Substitutions in an antibody Fv modelled against a DUF2325 domain-containing protein

The starting design is an antibody Fv whose heavy chain (HC) and light chain (LC) sit against a helix and a neighbouring strand of a DUF2325 domain-containing protein from Bacillota. Nothing is measured in a laboratory: structures and outcomes alike are computed predictions.

Target sequence: MKQAIIYARGRKRGRLQEQIAICKLFAKCNGYRAVRVVCQTGSFPAIRKLACHSAENIIVASPSVLGSPAHFLARRTKFNLMGKRVLIATKEEVR

Starting design: VH: QVQLKQSGAELMKPGASVKISCKATGYTFTKYWMEWVKQRPGHGLEWIGEINPKNGDTNYNEKFKGKATLTADTSSNTAYMQLSSLTSEDSAVYYCARENYVYKRGRYHFLMDFWGQGTSVTVSS VL: DIQLTQSPASLSASVGETVTITCRASGNIEGHLAWYQQKQGKSPQLLVYNANYLADGVPSRFSGSGSGTQYSLKINSLQPEDFGNYYCQHDLESPYTFGGGTKLELK

This is the structural model for those sequences.
């Protein structure tokens, strides 16, 4: 089973919990093992922390977690060069 | 009525292997992950790992990799755990439990809502 | 791995008392904590999930609270059937570790 980090970022703790839950459901439905959850409030960077982890997959609830559209593309490209895949959690089946 | 019925107690010799079963009834077996938990007196509860019966995906606690092997048989709605190279440290009660998820108050929640009755494994010294 | 420390390890109380059991996590678990009751010779039973959601069929005298690294289970007006062992477990990230347990005994 592929290993993943869940990354959640926002200004409020309630939004972090929602992001974590969506990413965990995505991981369970798509064959990823969530081995680390990294949360931040306010501005970051946590890019070094994500890059240094051995897991090859980074799951975020939306592109905006990694910043503006331009920042998202740049950061995804940088992760890809490091052999890491950025995954956007889509809504999964809710029973 | 959701029910998880586990196989009976096992008395085993060191070095042997044992396979514990967990038969699910009262729900759609393939829609829920199955969790496995170890309980030794004096050591509390330990999470062993989980399996998705739909596709066989597994997620192990690193401590139990190489010790425990999780499988599922969708034709019999039964999950299995095999313990290999048994030692006295493997003497414990082992539980299966269903993991559910629900949507409440605007978010998803994960919960282990139904547990099997437990299977006692005793490894003779 | 995230470790959970329960306190107290044991607790004596009388029927009708209110008790609180605590669970401290070694890292922020963002409310991803469950509470279980285990009576002698029985399997664990879910009481609370996601810190403060009561499982179906659990009496309202049970309640969970907490955030970050500190969590509590409160039992109002203890009943004879409430004596037994209580465990917390987190499910933030793998592995999903348990606390060491709290034994609740009749005084």
């Amino acid at each position: 089973m592929k290993q993943a980090i869940i990354y959640a970022r926002g200004r409020k703790r309630g939004r972090l919990q929602e992001q974590i839950a969506i990413c965990k459901l995505f991981a369970k439905c798509n064959g990823y093992r969530a081995v680390r959850v990294v949360c931040q409030t306010g501005s970051f960077p946590a890019i070094r922390k994500l890059a240094c982890h051995s897991a090859e997959n980074i799951i975020v609830a939306s592109p905006s977690v990694l910043g503006s559209p331009a920042h998202f593309l740049a950061r995804r490209t940088k992760f890809n060069l490091m052999g890491k895949r950025v995954l956007i959690a889509t809504k999964e089946e809710v029973r | 009525q959701v029910q998880l019925k586990q196989s009976g107690a096992e008395l085993m010799k060191p070095g042997a292997s044992v396979k514990i079963s967990c038969k699910a009834t009262g729900y759609t077996f393939t829609k829920y992950w199955m969790e496995w938990v170890k309980q030794r007196p004096g050591h509390g509860l330990e999470w062993i790992g989980e399996i998705n019966p739909k596709n066989g995906d597994t997620n192990y606690n690193e401590k139990f990799k190489g010790k425990a092997t999780l499988t599922a048989d969708t034709s019999s709605n039964t999950a299995y755990m095999q313990l290999s190279s048994l030692t006295s440290e493997d003497s414990a009660v082992y539980y299966c439990a269903r993991e559910n998820y629900v949507y409440k108050r605007g978010r998803y929640h994960f919960l282990m809502d139904f547990w099997g009755q437990g299977t006692s494994v005793t490894v003779s010294s | 791995d995230i470790q959970l420390t329960q306190s107290p390890a044991s607790l004596s109380a009388s029927v009708g008392e209110t008790v609180t059991i605590t669970c401290r996590a070694s890292g922020n678990i963002e409310g991803h904590l469950a509470w279980y009751q285990q009576k002698q010779g029985k399997s664990p039973q879910l009481l609370v999930y996601n810190a403060n959601y009561l499982a179906d069929g659990v009496p309202s005298r049970f309640s969970g609270s907490g955030s970050g690294t500190q969590y509590s289970l409160k039992i109002n007006s203890l009943q004879p059937e409430d004596f037994g062992n209580y465990y917390c477990q987190h499910d933030l990230e793998s592995p999903y570790t348990f606390g060491g347990g709290t034994k609740l005994e009749l005084k």

Numbering is sequential along each chain, rather than by an antibody scheme. Binder residues carry HC or LC, and all others belong to the target.

The long CDR-H3 loop covers target Q17, K24, L25 and K28 on the helix and reaches V94 and R95 at the end of the target chain. CDR-L1 lies near R13 and I20, while CDR-L3 follows the strand from R33 to V37. Each trial makes a substitution in the template, meaning the best design so far.

Trial 1 makes HC Y108F, which would seem to leave predicted affinity for the target far lower. The tyrosine, in CDR-H3, packs against target I22, L25 and V94. Phenylalanine keeps the ring and gives up only the hydroxyl, yet the complex can no longer be modelled with confidence. The original contacts do not explain so large an effect. Tyrosine stays.

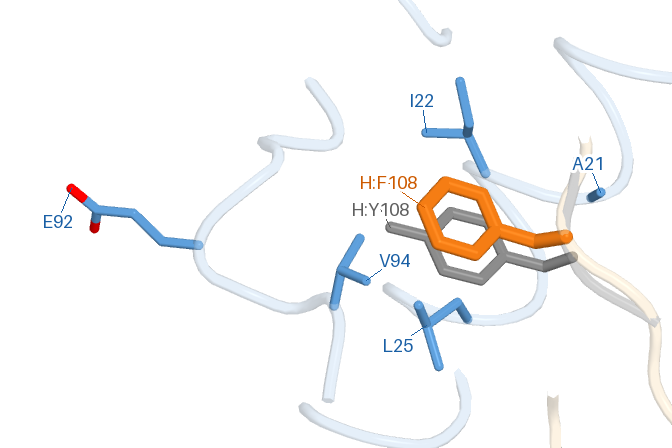
HC Y108F near target I22, L25 and V94, with the old side chain in gray, the new one in orange and target residues in blue. Throughout, dashed lines are the polar contacts of just the one model drawn; the description keeps to bonds found in a majority of the models.

Trial 2 sets HC E50Q against the template, and predicted binding is far weaker. This CDR-H2 glutamate forms a salt bridge with target K28. Glutamine has a similar shape but no charge, and no reliable binding arrangement emerges. The lost charge pair may contribute, though one replacement cannot show that the position requires an acid. The template is unchanged.

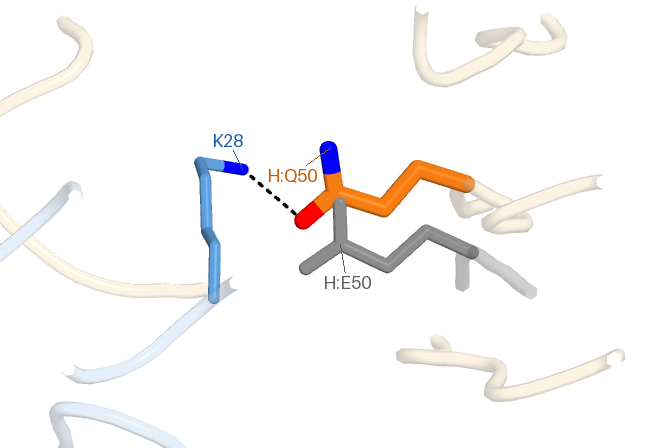
HC E50Q beside target K28.

In trial 3, the LC E30W substitution boosts predicted affinity. The CDR-L1 glutamate pairs with target R13 and packs against I20 and C39. Tryptophan gives up the salt bridge but lies against R13, I20, C39 and now L16, keeping the backbone hydrogen bond to Q17. Elsewhere, HC Y108 loses touch with V94. A broad ring probably suits this largely nonpolar patch better than a carboxylate does. LC W30 enters the template.

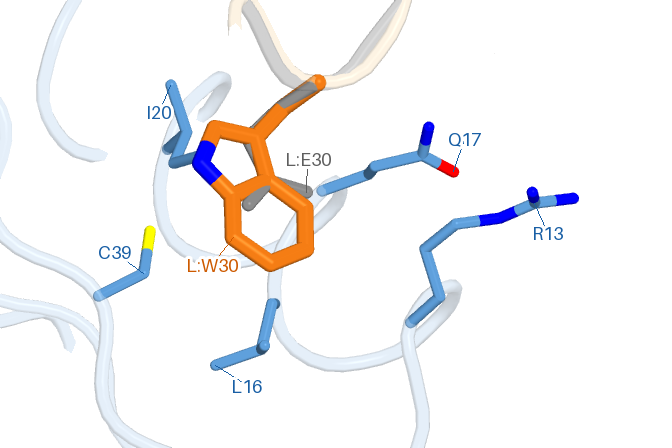
LC E30W among target R13, L16, Q17, I20 and C39.

Trial 4 concerns LC H32F, and the Fv is expected to bind more tightly. Histidine at this CDR-L1 position packs against target I20, whereas phenylalanine also reaches A21 and K24. HC Y108 regains V94, while LC D91 loses its salt bridge to K24 in this model. The likely benefit is a less polar ring covering more of the helix, including the hydrocarbon stem of the lysine. LC F32 is carried forward.

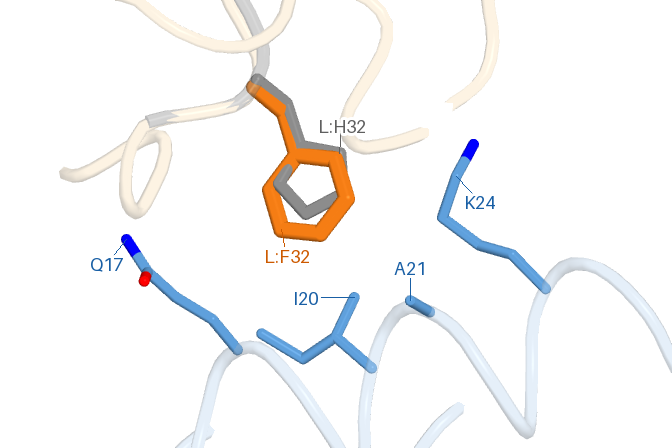
LC H32F with target Q17, I20, A21 and K24.

Given HC E50Y in trial 5, the binder is predicted to engage the target more readily. The salt bridge to K28 disappears, and tyrosine only grazes target M1 and K28. Around it, HC W33 shifts from M1 to C29, HC Y101 gains a hydrogen bond to the V94 backbone, and HC Y108 leaves V94 again. Charge is evidently dispensable here, and HC E99 remains available to pair with K28. The ring may help its neighbours settle, but its own contacts do not explain why it does so much better than glutamine. HC Y50 joins the template.

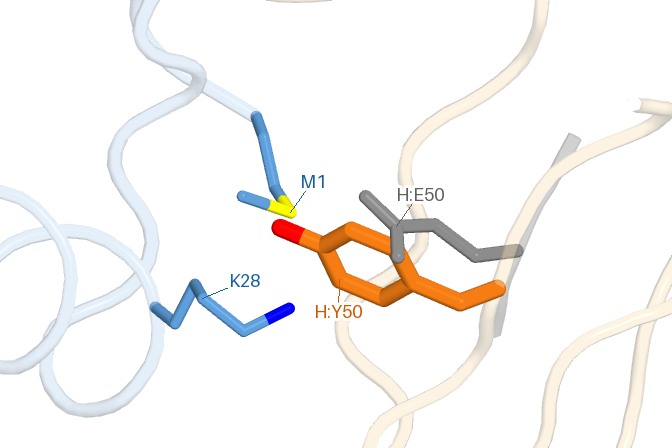
HC E50Y near target M1 and K28.

Trial 6 introduces HC F110D, which appears to lower predicted affinity. The CDR-H3 phenylalanine rests on target A21, K24, L25 and K28. Aspartate exchanges all that packing for a salt bridge to K28. Although HC Y108 recovers V94, the hydrogen bonds from HC N100 and HC Y101 to the end of the target chain are lost. A charge pair seems poor compensation for the ring, and phenylalanine stays.

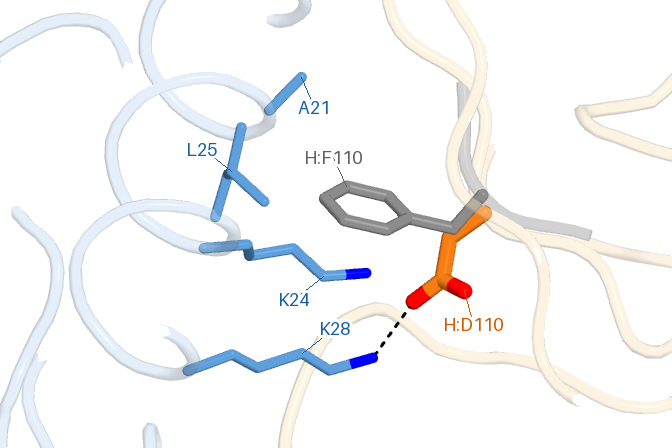
HC F110D against target A21, K24, L25 and K28.

Trial 7 compares HC F110I with the template: modelled binding is far weaker. Isoleucine keeps only target K24 from the patch that phenylalanine covers, and the same hydrogen bonds to V94 and R95 disappear. Being hydrophobic is not enough, which suggests that the reach and flat shape of the ring matter. The contacts do not show why isoleucine fares worse than aspartate. It is not kept.

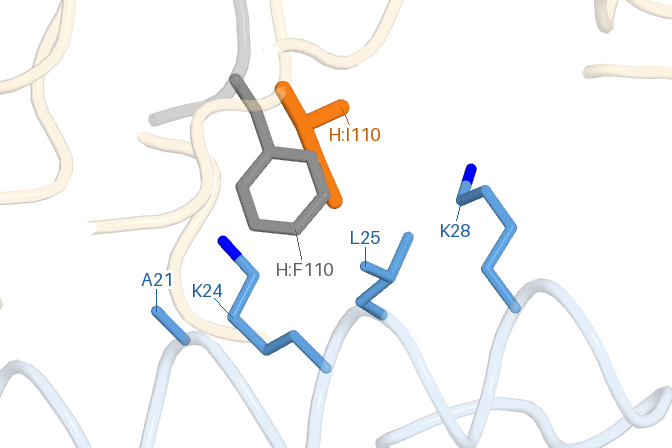
HC F110I with target A21, K24, L25 and K28.

In trial 8, HC Y108W leaves predicted affinity essentially intact. In the present template the tyrosine packs against target L25, and tryptophan does likewise. LC F32 picks up Q17, while HC Y32 loses R95. Tyrosine and tryptophan both carry a hydrogen-bond donor that phenylalanine lacks, which could matter, but no such bond to the target appears and phenylalanine was tested in an earlier template. Tyrosine is retained.

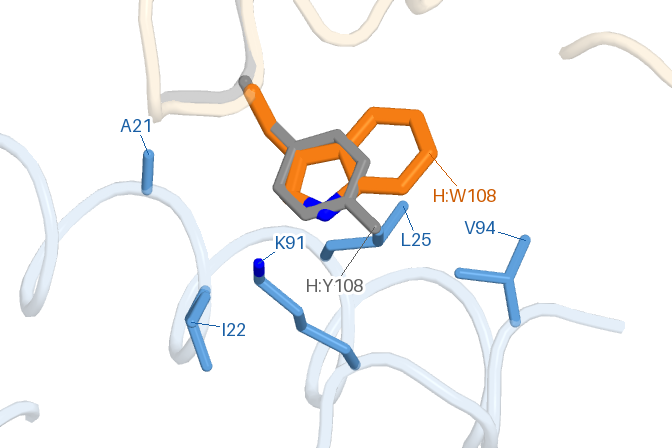
HC Y108W near target A21, I22, L25 and V94.

As for HC T58L, in trial 9, the Fv is expected to bind much as the template does. This CDR-H2 residue only brushes target M1, whether threonine or leucine. Extra hydrocarbon at the rim probably finds little surface to bury, and the template stands.

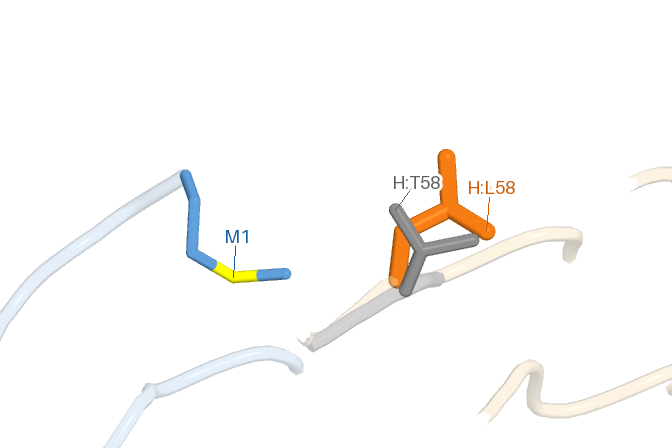
HC T58L near target M1.

Carrying HC K31R in trial 10, the binder is predicted to bind as before. The CDR-H1 lysine scarcely reaches target R95, whereas arginine packs against it, and LC S94 gains a hydrogen bond to R33. Closer contact between two positive side chains may bring little net benefit. Lysine stays.

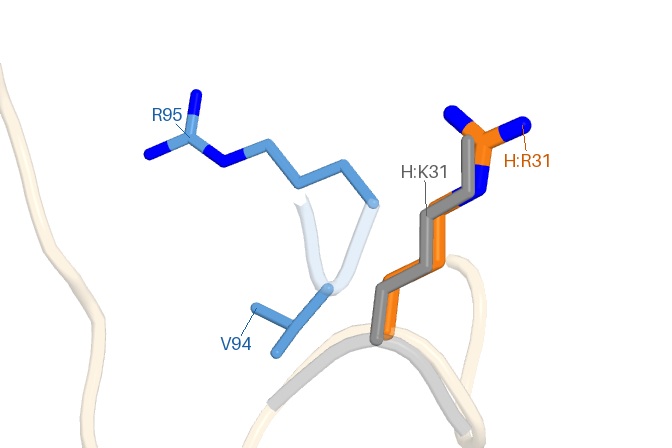
HC K31R beside target V94 and R95.

Trial 11 makes HC N100L, which would seem to leave predicted affinity about where it was. The CDR-H3 asparagine hydrogen-bonds to target R95, while leucine finds no lasting partner. HC Y32 and the HC Y101 backbone also release R95, and HC F110 loses A21. These contacts apparently contribute little, perhaps because a terminal residue is exposed and mobile. The template is unchanged.

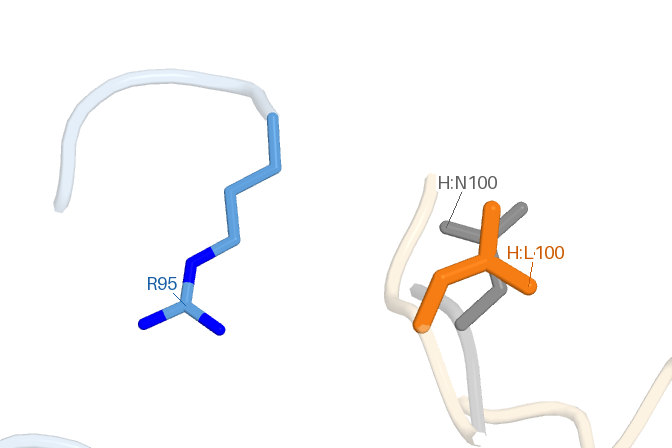
HC N100L near target R95.

Trial 12 sets LC Y96R against the template, with roughly equivalent predicted binding. The CDR-L3 tyrosine lightly touches target K24 and K28. Arginine brings a positive charge close to K28, but HC E35 now forms a salt bridge with that lysine, possibly offsetting the repulsion. LC F32 gains Q17, while HC F110 loses A21 and the hold on R95 loosens. Arginine is not adopted.

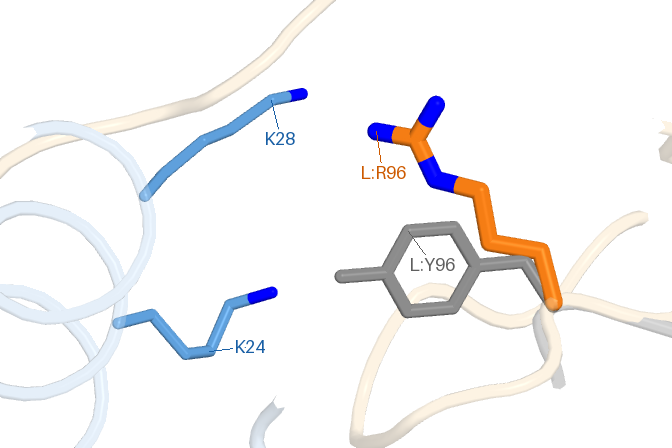
LC Y96R with target K24 and K28.

In trial 13, the LC L92I substitution has little effect on predicted affinity. Both isomers pack against target I20 and V37, where CDR-L3 spans helix and strand. This nonpolar site seems to accept either branching pattern, and leucine remains.

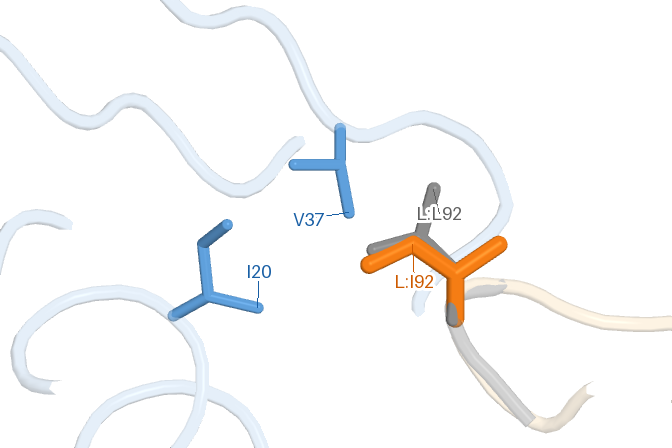
LC L92I with target I20 and V37.

Trial 14 concerns HC N100Y, and the Fv is expected to bind about as well as the template. Like leucine, tyrosine loses the hydrogen bond to target R95 and makes no persistent contact of its own. HC Y32 loses R95, HC Y101 loses its hydrogen bonds to V94 and R95, and LC F32 gains Q17. The end of the target chain again looks like a minor contributor. Asparagine is retained.

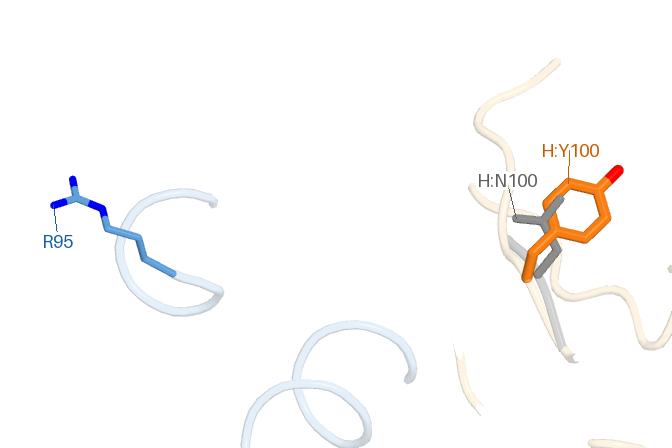
HC N100Y near target R95.

With HC F110S in trial 15, the binder is predicted to engage the target less readily. Serine keeps none of the packing on target A21, K24, L25 and K28. The HC K31 backbone gains a hydrogen bond to R95, but HC N100 and HC Y101 lose theirs. Since trial 14 loses those bonds without evident cost, the missing ring is the likelier cause. Phenylalanine stays.

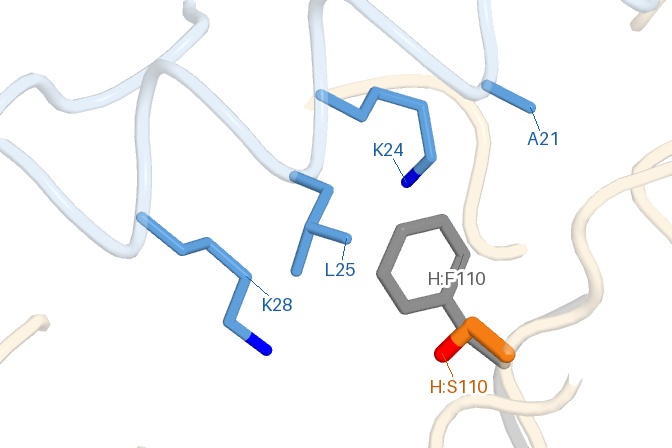
HC F110S with target A21, K24, L25 and K28.

The best design overall combines LC E30W/H32F with HC E50Y. It is predicted to bind far better than the start, and its interface is modelled with confidence.

Final design: VH: QVQLKQSGAELMKPGASVKISCKATGYTFTKYWMEWVKQRPGHGLEWIGYINPKNGDTNYNEKFKGKATLTADTSSNTAYMQLSSLTSEDSAVYYCARENYVYKRGRYHFLMDFWGQGTSVTVSS VL: DIQLTQSPASLSASVGETVTITCRASGNIWGFLAWYQQKQGKSPQLLVYNANYLADGVPSRFSGSGSGTQYSLKINSLQPEDFGNYYCQHDLESPYTFGGGTKLELK

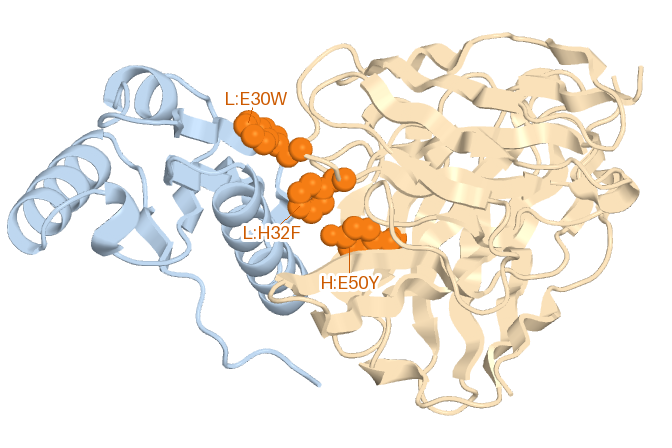
The final complex, with the target in pale blue, the binder in pale orange and the side chains that differ from the start as orange spheres.

The predictions favor aromatic coverage of the target helix: tryptophan at LC 30 over R13, L16, I20 and C39, phenylalanine at LC 32 over I20, A21 and K24, and phenylalanine at HC 110 over A21, K24, L25 and K28. They prefer tyrosine at HC 50, and accept tyrosine or tryptophan at HC 108 and leucine or isoleucine at LC 92. In the final model, HC E99 pairs with K28, LC D91 again pairs with K24, and LC E93 and LC S94 hydrogen-bond to the strand backbone, though none of these positions is tested.

The substitutions tried at HC 31, HC 58, HC 100 and LC 96 make little predicted difference. The predictions argue against aspartate, isoleucine or serine at HC 110 and, in the starting template, against phenylalanine at HC 108 and glutamine at HC 50. Although this face of the target is rich in lysine and arginine, they favor a well-placed ring over a salt bridge wherever the two are compared.